# A minibinder against a bacterial RNase H type-1 domain

The target, a bacterial RNase H type-1 domain-containing protein: MNFIIYTDGASRGNPGQSACGIVIQSPDGVIWVQDGKYLGITTNNVAEYHAVLWACQRLISDFTKHLPTSVEFRLDSLLLASQLSGKYKVKNANLQVLHQQIKELEKNLGQVTYNYTPRANNFLADKMANMVLDKQLSA

The starting design, an 83-residue minibinder: QPAYTPRDPGSGIYMRMSRADAERFRREYRADYQVTPPDVARALGMGDDDDPDYVVIEMEATPENIDKGIAMYFELLEERRRQ

The two are predicted to dock like this:
């Protein structure tokens, strides 16, 4: 299967209360997954890396009968897209750990690309992250 | 009107198909879906073309419904390739 994946990290403060959001779609527009996950106190960049890692994990866990042939990640962070594409070095130790975990999981996903997308195009992933933060912080 | 609202995060599969294909999906796969209201479909970016022969359906994201959805998705792709 071919996938397009939108990811977003949300943080209320930097560092602050954080969550990530993912939307897993087919190129034809089927939405297979839209979900959010609370991360606790962390930074915006760490939250964005966690979104990508979690999407990789969900592809492997939820689509075991239909392995990916290709995966296009769409991120609203140019820094993140550049680092994951191998165009920019990752120097932060915490981000290096997450980056390595993502690269290991990529081996199961066929052809993987990382592209920048404007924030306006990333609305659903942002919504998923903020809904989880709103629910968590109102408890 | 029905008490339809978008489901909570992690709850829904959304597919655009013709009304005929949606009826076939229900009949042949026993698919248990709801038709997504047009304003919700537009908010998802799936209903912008105003084609009255097409609907956006929503299913609960259970393992069974994921399998049914994928099977239907490949049938629709194959039919499109033949046209």
């Amino acid at each position: 299967m071919n996938f397009i994946i939108y990811t977003d990290g949300a943080s209320r403060g930097n560092p602050g209360q954080s969550a990530c959001g993912i939307v897993i779609q087919s190129p034809d527009g089927v939405i297979w997954v839209q979900d959010g996950k609370y991360l606790g106190i962390t930074t915006n960049n760490v939250a964005e890396y966690h979104a990508v890692l979690w999407a990789c994990q969900r592809l492997i866990s939820d689509f075991t009968k239909h392995l990916p042939t290709s995966v296009e990640f769409r991120l609203d962070s140019l820094l993140l897209a550049s680092q994951l594409s191998g165009k920019y070095k990752v120097k932060n130790a915490n981000l290096q750990v997450l980056h390595q975990q993502i690269k290991e999981l990529e081996k199961n996903l066929g052809q993987v690309t990382y592209n920048y997308t404007p924030r306006a195009n990333n609305f659903l992933a942002d919504k998923m992250a903020n809904m989880v933060l709103d629910k968590q912080l109102s408890a | 009107q029905p008490a339809y609202t978008p489901r909570d995060p992690g709850s829904g599969i959304y597919m655009r198909m013709s009304r005929a294909d949606a009826e076939r999906f229900r009949r042949e796969y026993r698919a248990d879906y709801q038709v997504t209201p047009p304003d919700v479909a537009r908010a998802l970016g799936m209903g912008d073309d105003d084609d009255p022969d097409y609907v956006v359906i929503e299913m609960e994201a259970t393992p069974e419904n994921i399998d049914k959805g994928i099977a239907m998705y490949f049938e629709l792709l194959e039919e499109r390739r033949r046209q």

The site centers on a target strand running from Val30 to Gln34 and the loop before it, Pro27 to Gly29. Nearby are the target's Met1, Ser26, Asp62, Phe63, Lys65 and His66. The binder's first strand pairs with the target strand, while its third helix lies across Trp32 and the surrounding residues. All structures and effects on binding described here come from computation, not experiment. Each design is compared with its parent, the best design up to that point.

## Valine in place of Thr36, glutamate in place of Ala71

With these substitutions installed, the binder is predicted to be far superior to the starting design. Neither Thr36, in a loop, nor Ala71, in the third helix, has a steady target contact, and neither replacement makes one. Elsewhere, binder Leu44 loses its contact with target Leu124. The contacts do not explain the gain, and the two substitutions cannot be credited separately. Both are carried forward.

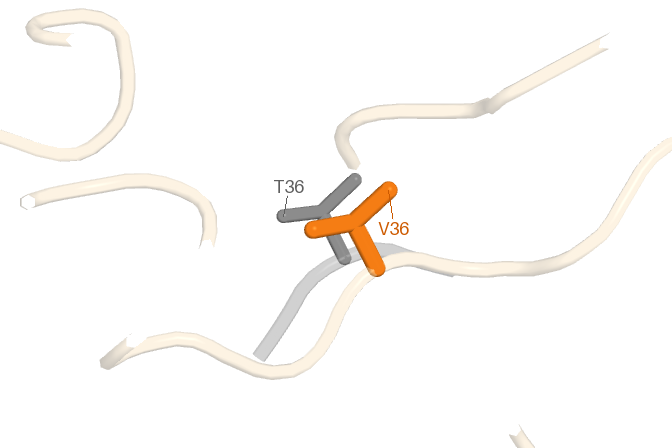
Valine in place of Thr36, with no target residue near enough to draw; close-ups show old side chains in gray, new ones in orange and target residues in blue. Dashes in these pictures mark polar contacts in a single prediction; the text goes by what most predictions agree on, which may be fewer bonds.

## Leucine in place of Gly12

Predicted affinity declines sharply from the parent. Gly12, in the first strand, only grazes target Ile31 and Trp32, and leucine extends this faint contact to Val33 and Gln34. Binder Ser11 gains hydrogen bonds to target Asp35 and Arg58, while binder Met46 leaves target Ile31. These shifts suggest a rearrangement but do not clearly account for the loss. Glycine stays.

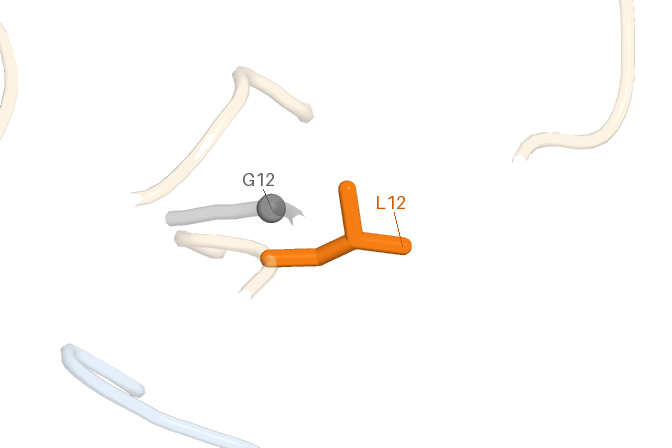
Leucine in place of Gly12, with no target residue close enough to be shown.

## Leucine in place of Tyr14, isoleucine in place of Tyr73

According to the model, binding falls far below that of the parent. In the first strand, leucine preserves Tyr14's backbone hydrogen bond and packing with target Ile31. The visible damage is in the third helix. Tyr73 rests against target Ser26, Asp28, Val30 and Trp32 and hydrogen-bonds to Asp28, whereas isoleucine reaches only Trp32. Losing the long ring and its hydroxyl is the likelier cause, although the pair is not separated. Both tyrosines remain.

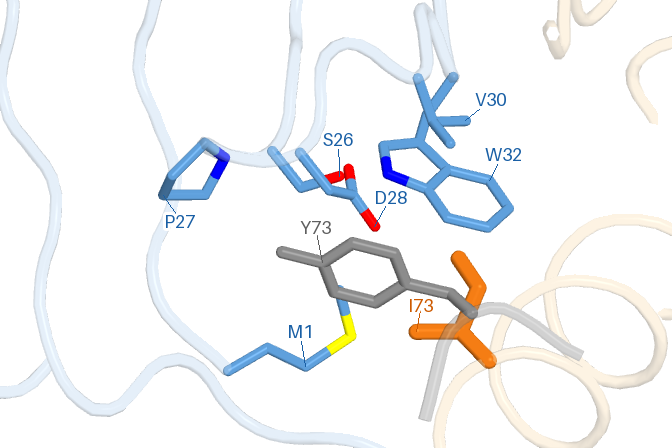
Isoleucine in place of Tyr73, with target Met1, Ser26, Pro27, Asp28, Val30 and Trp32.

## Phenylalanine in place of Ala61

In this model, the substitution leaves the binder better at binding the target. Ala61, in a loop, makes no steady target contact, but phenylalanine reaches Val33 and Asp62 of the target. The ring probably helps by covering nonpolar surface that a methyl group cannot reach. The gain comes even though binder Tyr73 loses its hydrogen bond to target Asp28. This design becomes the parent.

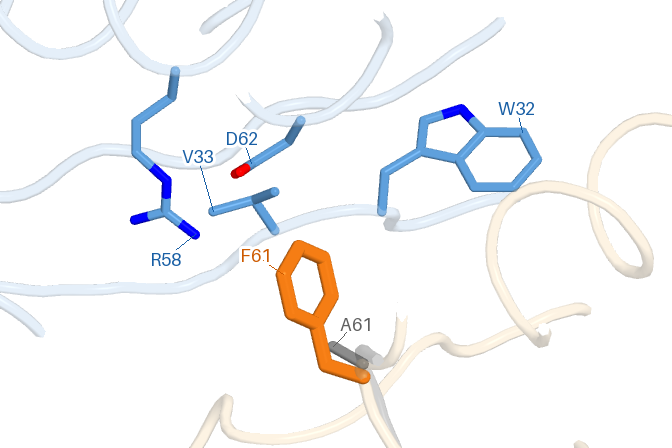
Phenylalanine in place of Ala61, with target Trp32, Val33, Arg58 and Asp62.

## Leucine in place of Gly12, with Phe61 present

The modeled complex suggests that leucine leaves binding essentially unchanged this time. Like glycine, it merely brushes target Ile31 and Trp32. Binder Arg80 gains packing against target Asp28, and binder Pro9 loses contact with target Met131. The earlier penalty thus appears to depend on the parent, but in neither setting does leucine find a surface to pack firmly against. It is not adopted.

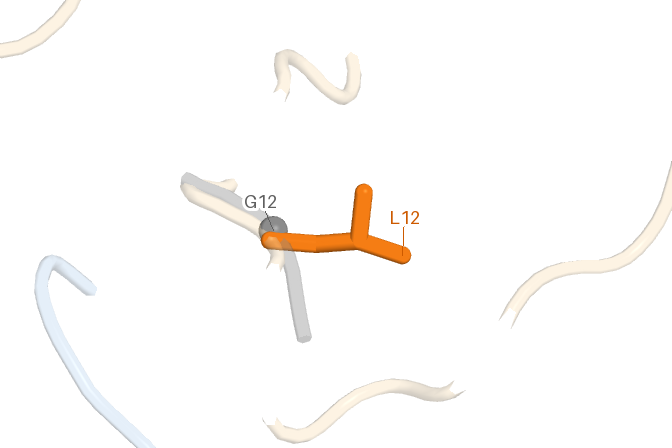
Leucine in place of Gly12, with no target residue within drawing range.

## Aspartate in place of Tyr14, glutamine in place of Arg16

If these substitutions are made, the binder is expected to bind far worse. Aspartate keeps the backbone hydrogen bond to target Ile31 and adds a hydrogen bond to Gln34, but it gives up the packing on Ile31. Further along the binder strand, Arg16's backbone bond to target Gly29 disappears with glutamine. Reduced nonpolar cover and shorter strand pairing could each contribute. The parent is retained.

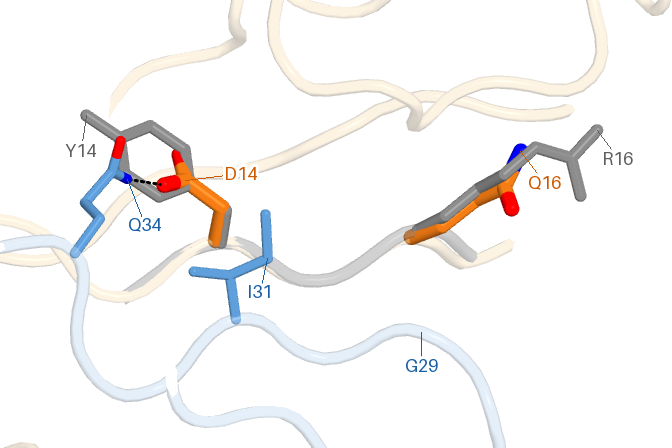
Aspartate in place of Tyr14 and glutamine in place of Arg16, with target Gly29, Ile31 and Gln34.

## Methionine in place of Ala43, leucine in place of Tyr73

With this pair installed, the binder is predicted to be far inferior. The model cannot place it on the target with confidence, so its contacts cannot be read. In the parent, Ala43 of the second helix scarcely meets target Phe123. Tyr73 lies against target Met1, Ser26, Val30 and Trp32 and hydrogen-bonds to the backbone of Pro27. Leucine cannot supply that bond, though the added bulk of methionine may also matter. Neither is kept.

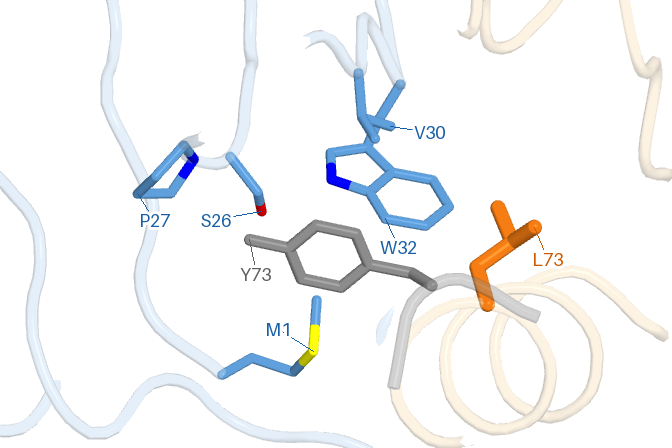
Leucine in place of Tyr73, laid onto the parent's pose, with target Met1, Ser26, Pro27, Val30 and Trp32.

## Valine in place of Ile13 and of Ile70

Predicted affinity shows no real departure from the parent. In the first strand, valine packs against target Trp32 as Ile13 does. In the third helix, valine keeps Ile70's contacts with target Met1, Trp32 and His66, losing only Phe63. Each side chain is a carbon smaller but still branched and nonpolar, which seems sufficient. The parent stands.

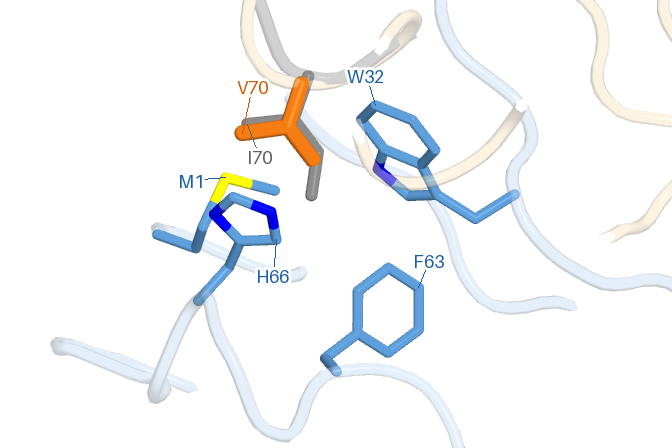
Valine in place of Ile70, with target Met1, Trp32, Phe63 and His66.

## Methionine in place of Ile70

According to the model, binding moves neither up nor down to any clear degree. Methionine keeps all of isoleucine's partners and also reaches target Phe3, while binder Asp67 gains a hydrogen bond to target His66. This largely aromatic patch appears to accept several nonpolar shapes without rewarding extra reach. Ile70 stays.

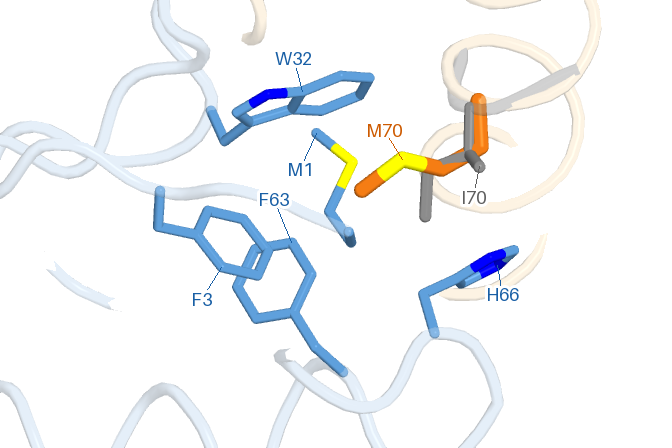
Methionine in place of Ile70, with target Met1, Phe3, Trp32, Phe63 and His66.

## Asparagine in place of Tyr14, alanine in place of Tyr73

In this model, the pair leaves the binder much worse at binding the target. Asparagine, like aspartate, keeps the backbone bond to target Ile31 but trades packing there for a hydrogen bond to Gln34. Alanine loses Tyr73's packing and hydrogen bond, making only glancing contact with target Asp28 and Val30. Binder Phe74 also leaves target Met1, and the salt bridge from binder Arg80 to target Asp28 breaks, suggesting that the helix sits less snugly. Both substitutions are discarded.

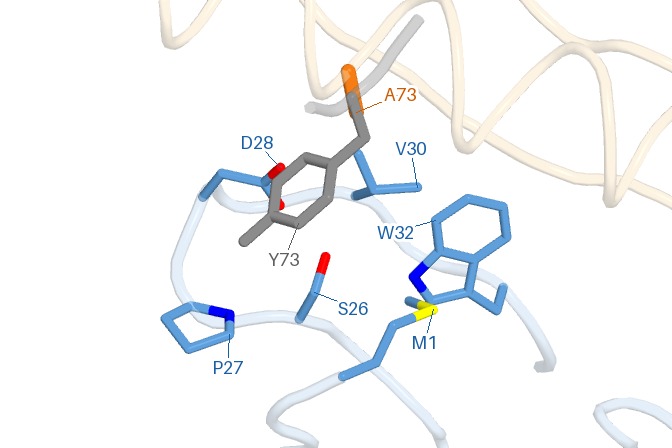
Alanine in place of Tyr73, with target Met1, Ser26, Pro27, Asp28, Val30 and Trp32.

## Tryptophan in place of Ile13, isoleucine in place of Tyr73

The modeled complex suggests that these substitutions loosen binding greatly. No reliable arrangement of the two proteins emerges. Tryptophan may be too large for the place Ile13 occupies against target Trp32, but isoleucine at position 73 has already featured in a large predicted loss, so the blame cannot be assigned. The parent is unchanged.

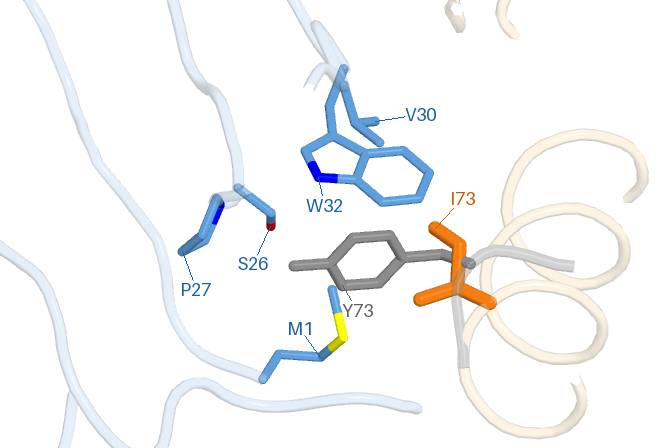
Isoleucine in place of Tyr73, superimposed on the parent's pose, with target Met1, Ser26, Pro27, Val30 and Trp32.

## Tyrosine in place of Arg16, serine in place of Asp39

If both are made, the binder is expected to bind better. Tyrosine retains Arg16's backbone hydrogen bond to target Gly29 and adds packing against that residue. Glycine leaves its backbone exposed, offering a surface that suits a flat ring. Position 39, in the second helix, has no steady target contact before or after, and binder Arg80 loses its salt bridge to target Asp28. The new packing is a plausible source of the gain, but serine may contribute. Both are carried forward.

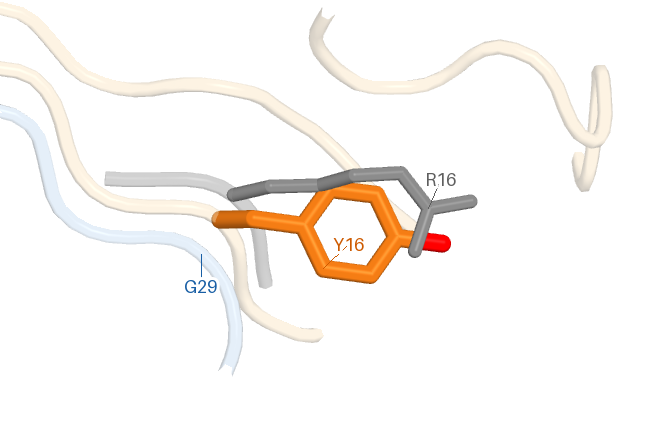
Tyrosine in place of Arg16, with target Gly29.

## Leucine in place of Gly12, methionine in place of Ile13

With these neighboring substitutions installed, the binder is predicted to be inferior to its parent. Leucine only skims target Trp32 and loses glycine's faint contact with Ile31. Methionine packs against Trp32 as isoleucine does. Such small contact changes do not explain the decline, and neither substitution is adopted.

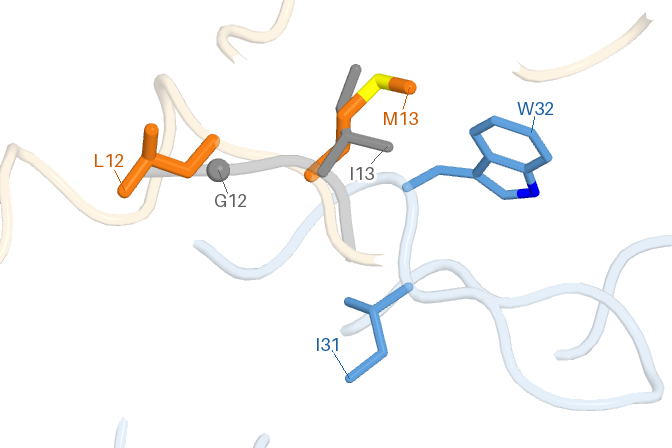
Leucine in place of Gly12 and methionine in place of Ile13, with target Ile31 and Trp32.

## Histidine in place of Phe61, glutamine in place of Gly69

Predicted affinity drops steeply, and the binder's position on the target becomes uncertain. Histidine is smaller and more polar than phenylalanine and may cover target Val33 and Asp62 less well. Gly69, in the third helix, lies just within reach of target Trp32, where glutamine might crowd the interface. Either could be responsible, and the parent is kept.

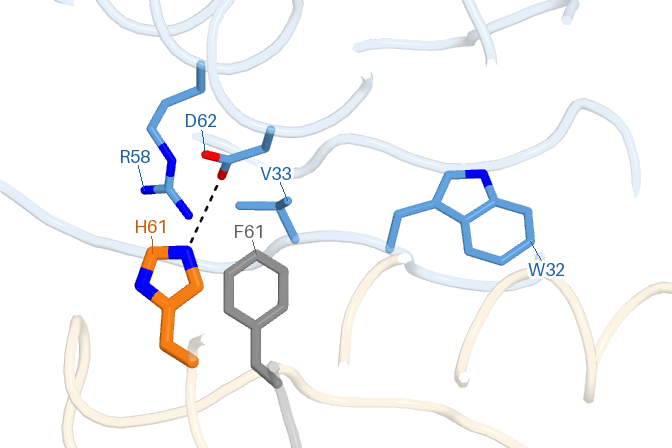
Histidine in place of Phe61, with target Trp32, Val33, Arg58 and Asp62.

## Alanine in place of Phe61

According to the model, binding moves sharply downward. Alanine makes no steady target contact, so the packing on target Val33 and Asp62 is gone. Binder Tyr16 and Met46 also lose their hold on target Gly29, while binder Tyr73 regains contact with target Asp28. This lone reversal agrees with the earlier gain and suggests that the ring helps seat the wider interface. Phe61 stays.

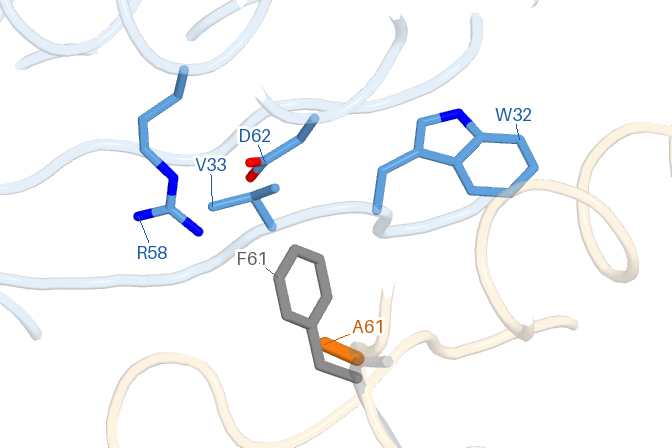
Alanine in place of Phe61, with target Trp32, Val33, Arg58 and Asp62.

## Methionine in place of Ile13

In this model, methionine alone leaves the binder worse at binding the target. It still packs against target Trp32, but binder Tyr16 loses its backbone bond and packing with target Gly29, and binder Met46 also leaves Gly29. Binder Tyr73 picks up contact with target Asp28. Isoleucine and valine branch next to the backbone and favor strands, so flexible methionine may support the pairing less well. It could also account for the decline seen alongside Leu12. Ile13 is retained.

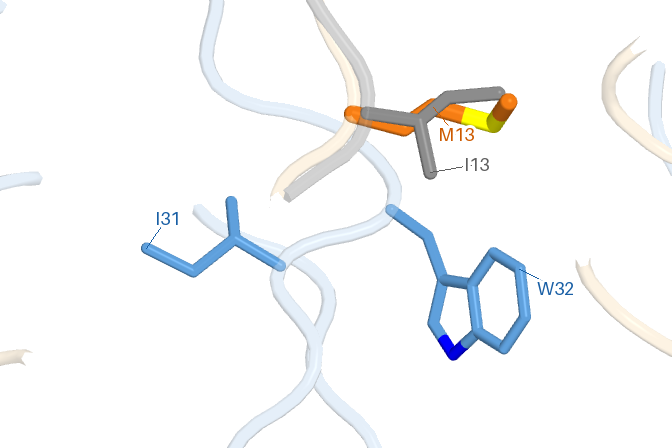
Methionine in place of Ile13, with target Ile31 and Trp32.

## The resulting design

The best design carries Tyr16, Val36, Ser39, Phe61 and Glu71. It is predicted to bind far better than the starting design, and its interface is modeled with confidence.

Its sequence: QPAYTPRDPGSGIYMYMSRADAERFRREYRADYQVVPPSVARALGMGDDDDPDYVVIEMEFTPENIDKGIEMYFELLEERRRQ

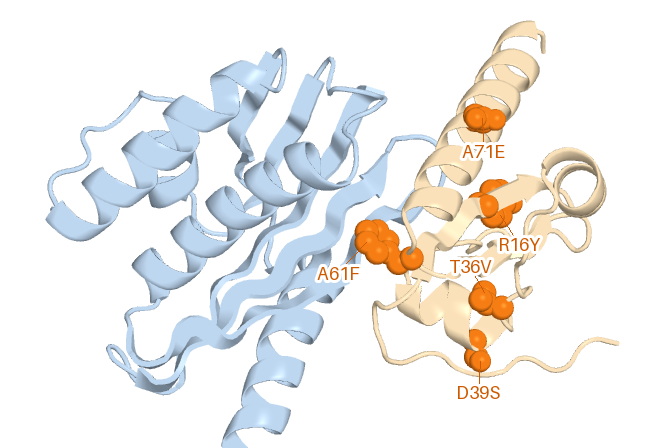
The whole final complex, with the target in pale blue, the binder in pale orange and side chains that differ from the start as orange spheres.

## What the target wants from a binder

The predictions favor a binder strand that pairs with the target backbone, from Tyr14 to target Ile31 and from Tyr16 to target Gly29, with rings that also pack on those residues. Against target Trp32, they favor a compact, branched side chain at binder position 13. The best-isolated preference is for phenylalanine at binder position 61, covering target Val33 and Asp62.

In the third helix, position 70 accepts isoleucine, valine or methionine against target Met1, Trp32 and His66. Position 73 appears to need tyrosine, which combines broad packing with a hydrogen bond to the target loop. Every design that replaces Tyr73 or Tyr14 is predicted to bind far worse, although each carries a second substitution.

The predictions argue against small polar residues at binder position 14, aliphatic residues at 73, alanine at 61 and methionine at 13. Leucine at 12 is neutral at best. Added hydrogen bonds do not by themselves bring a predicted gain, and positions without steady target contact can still matter, as the pair Val36 and Glu71 suggests.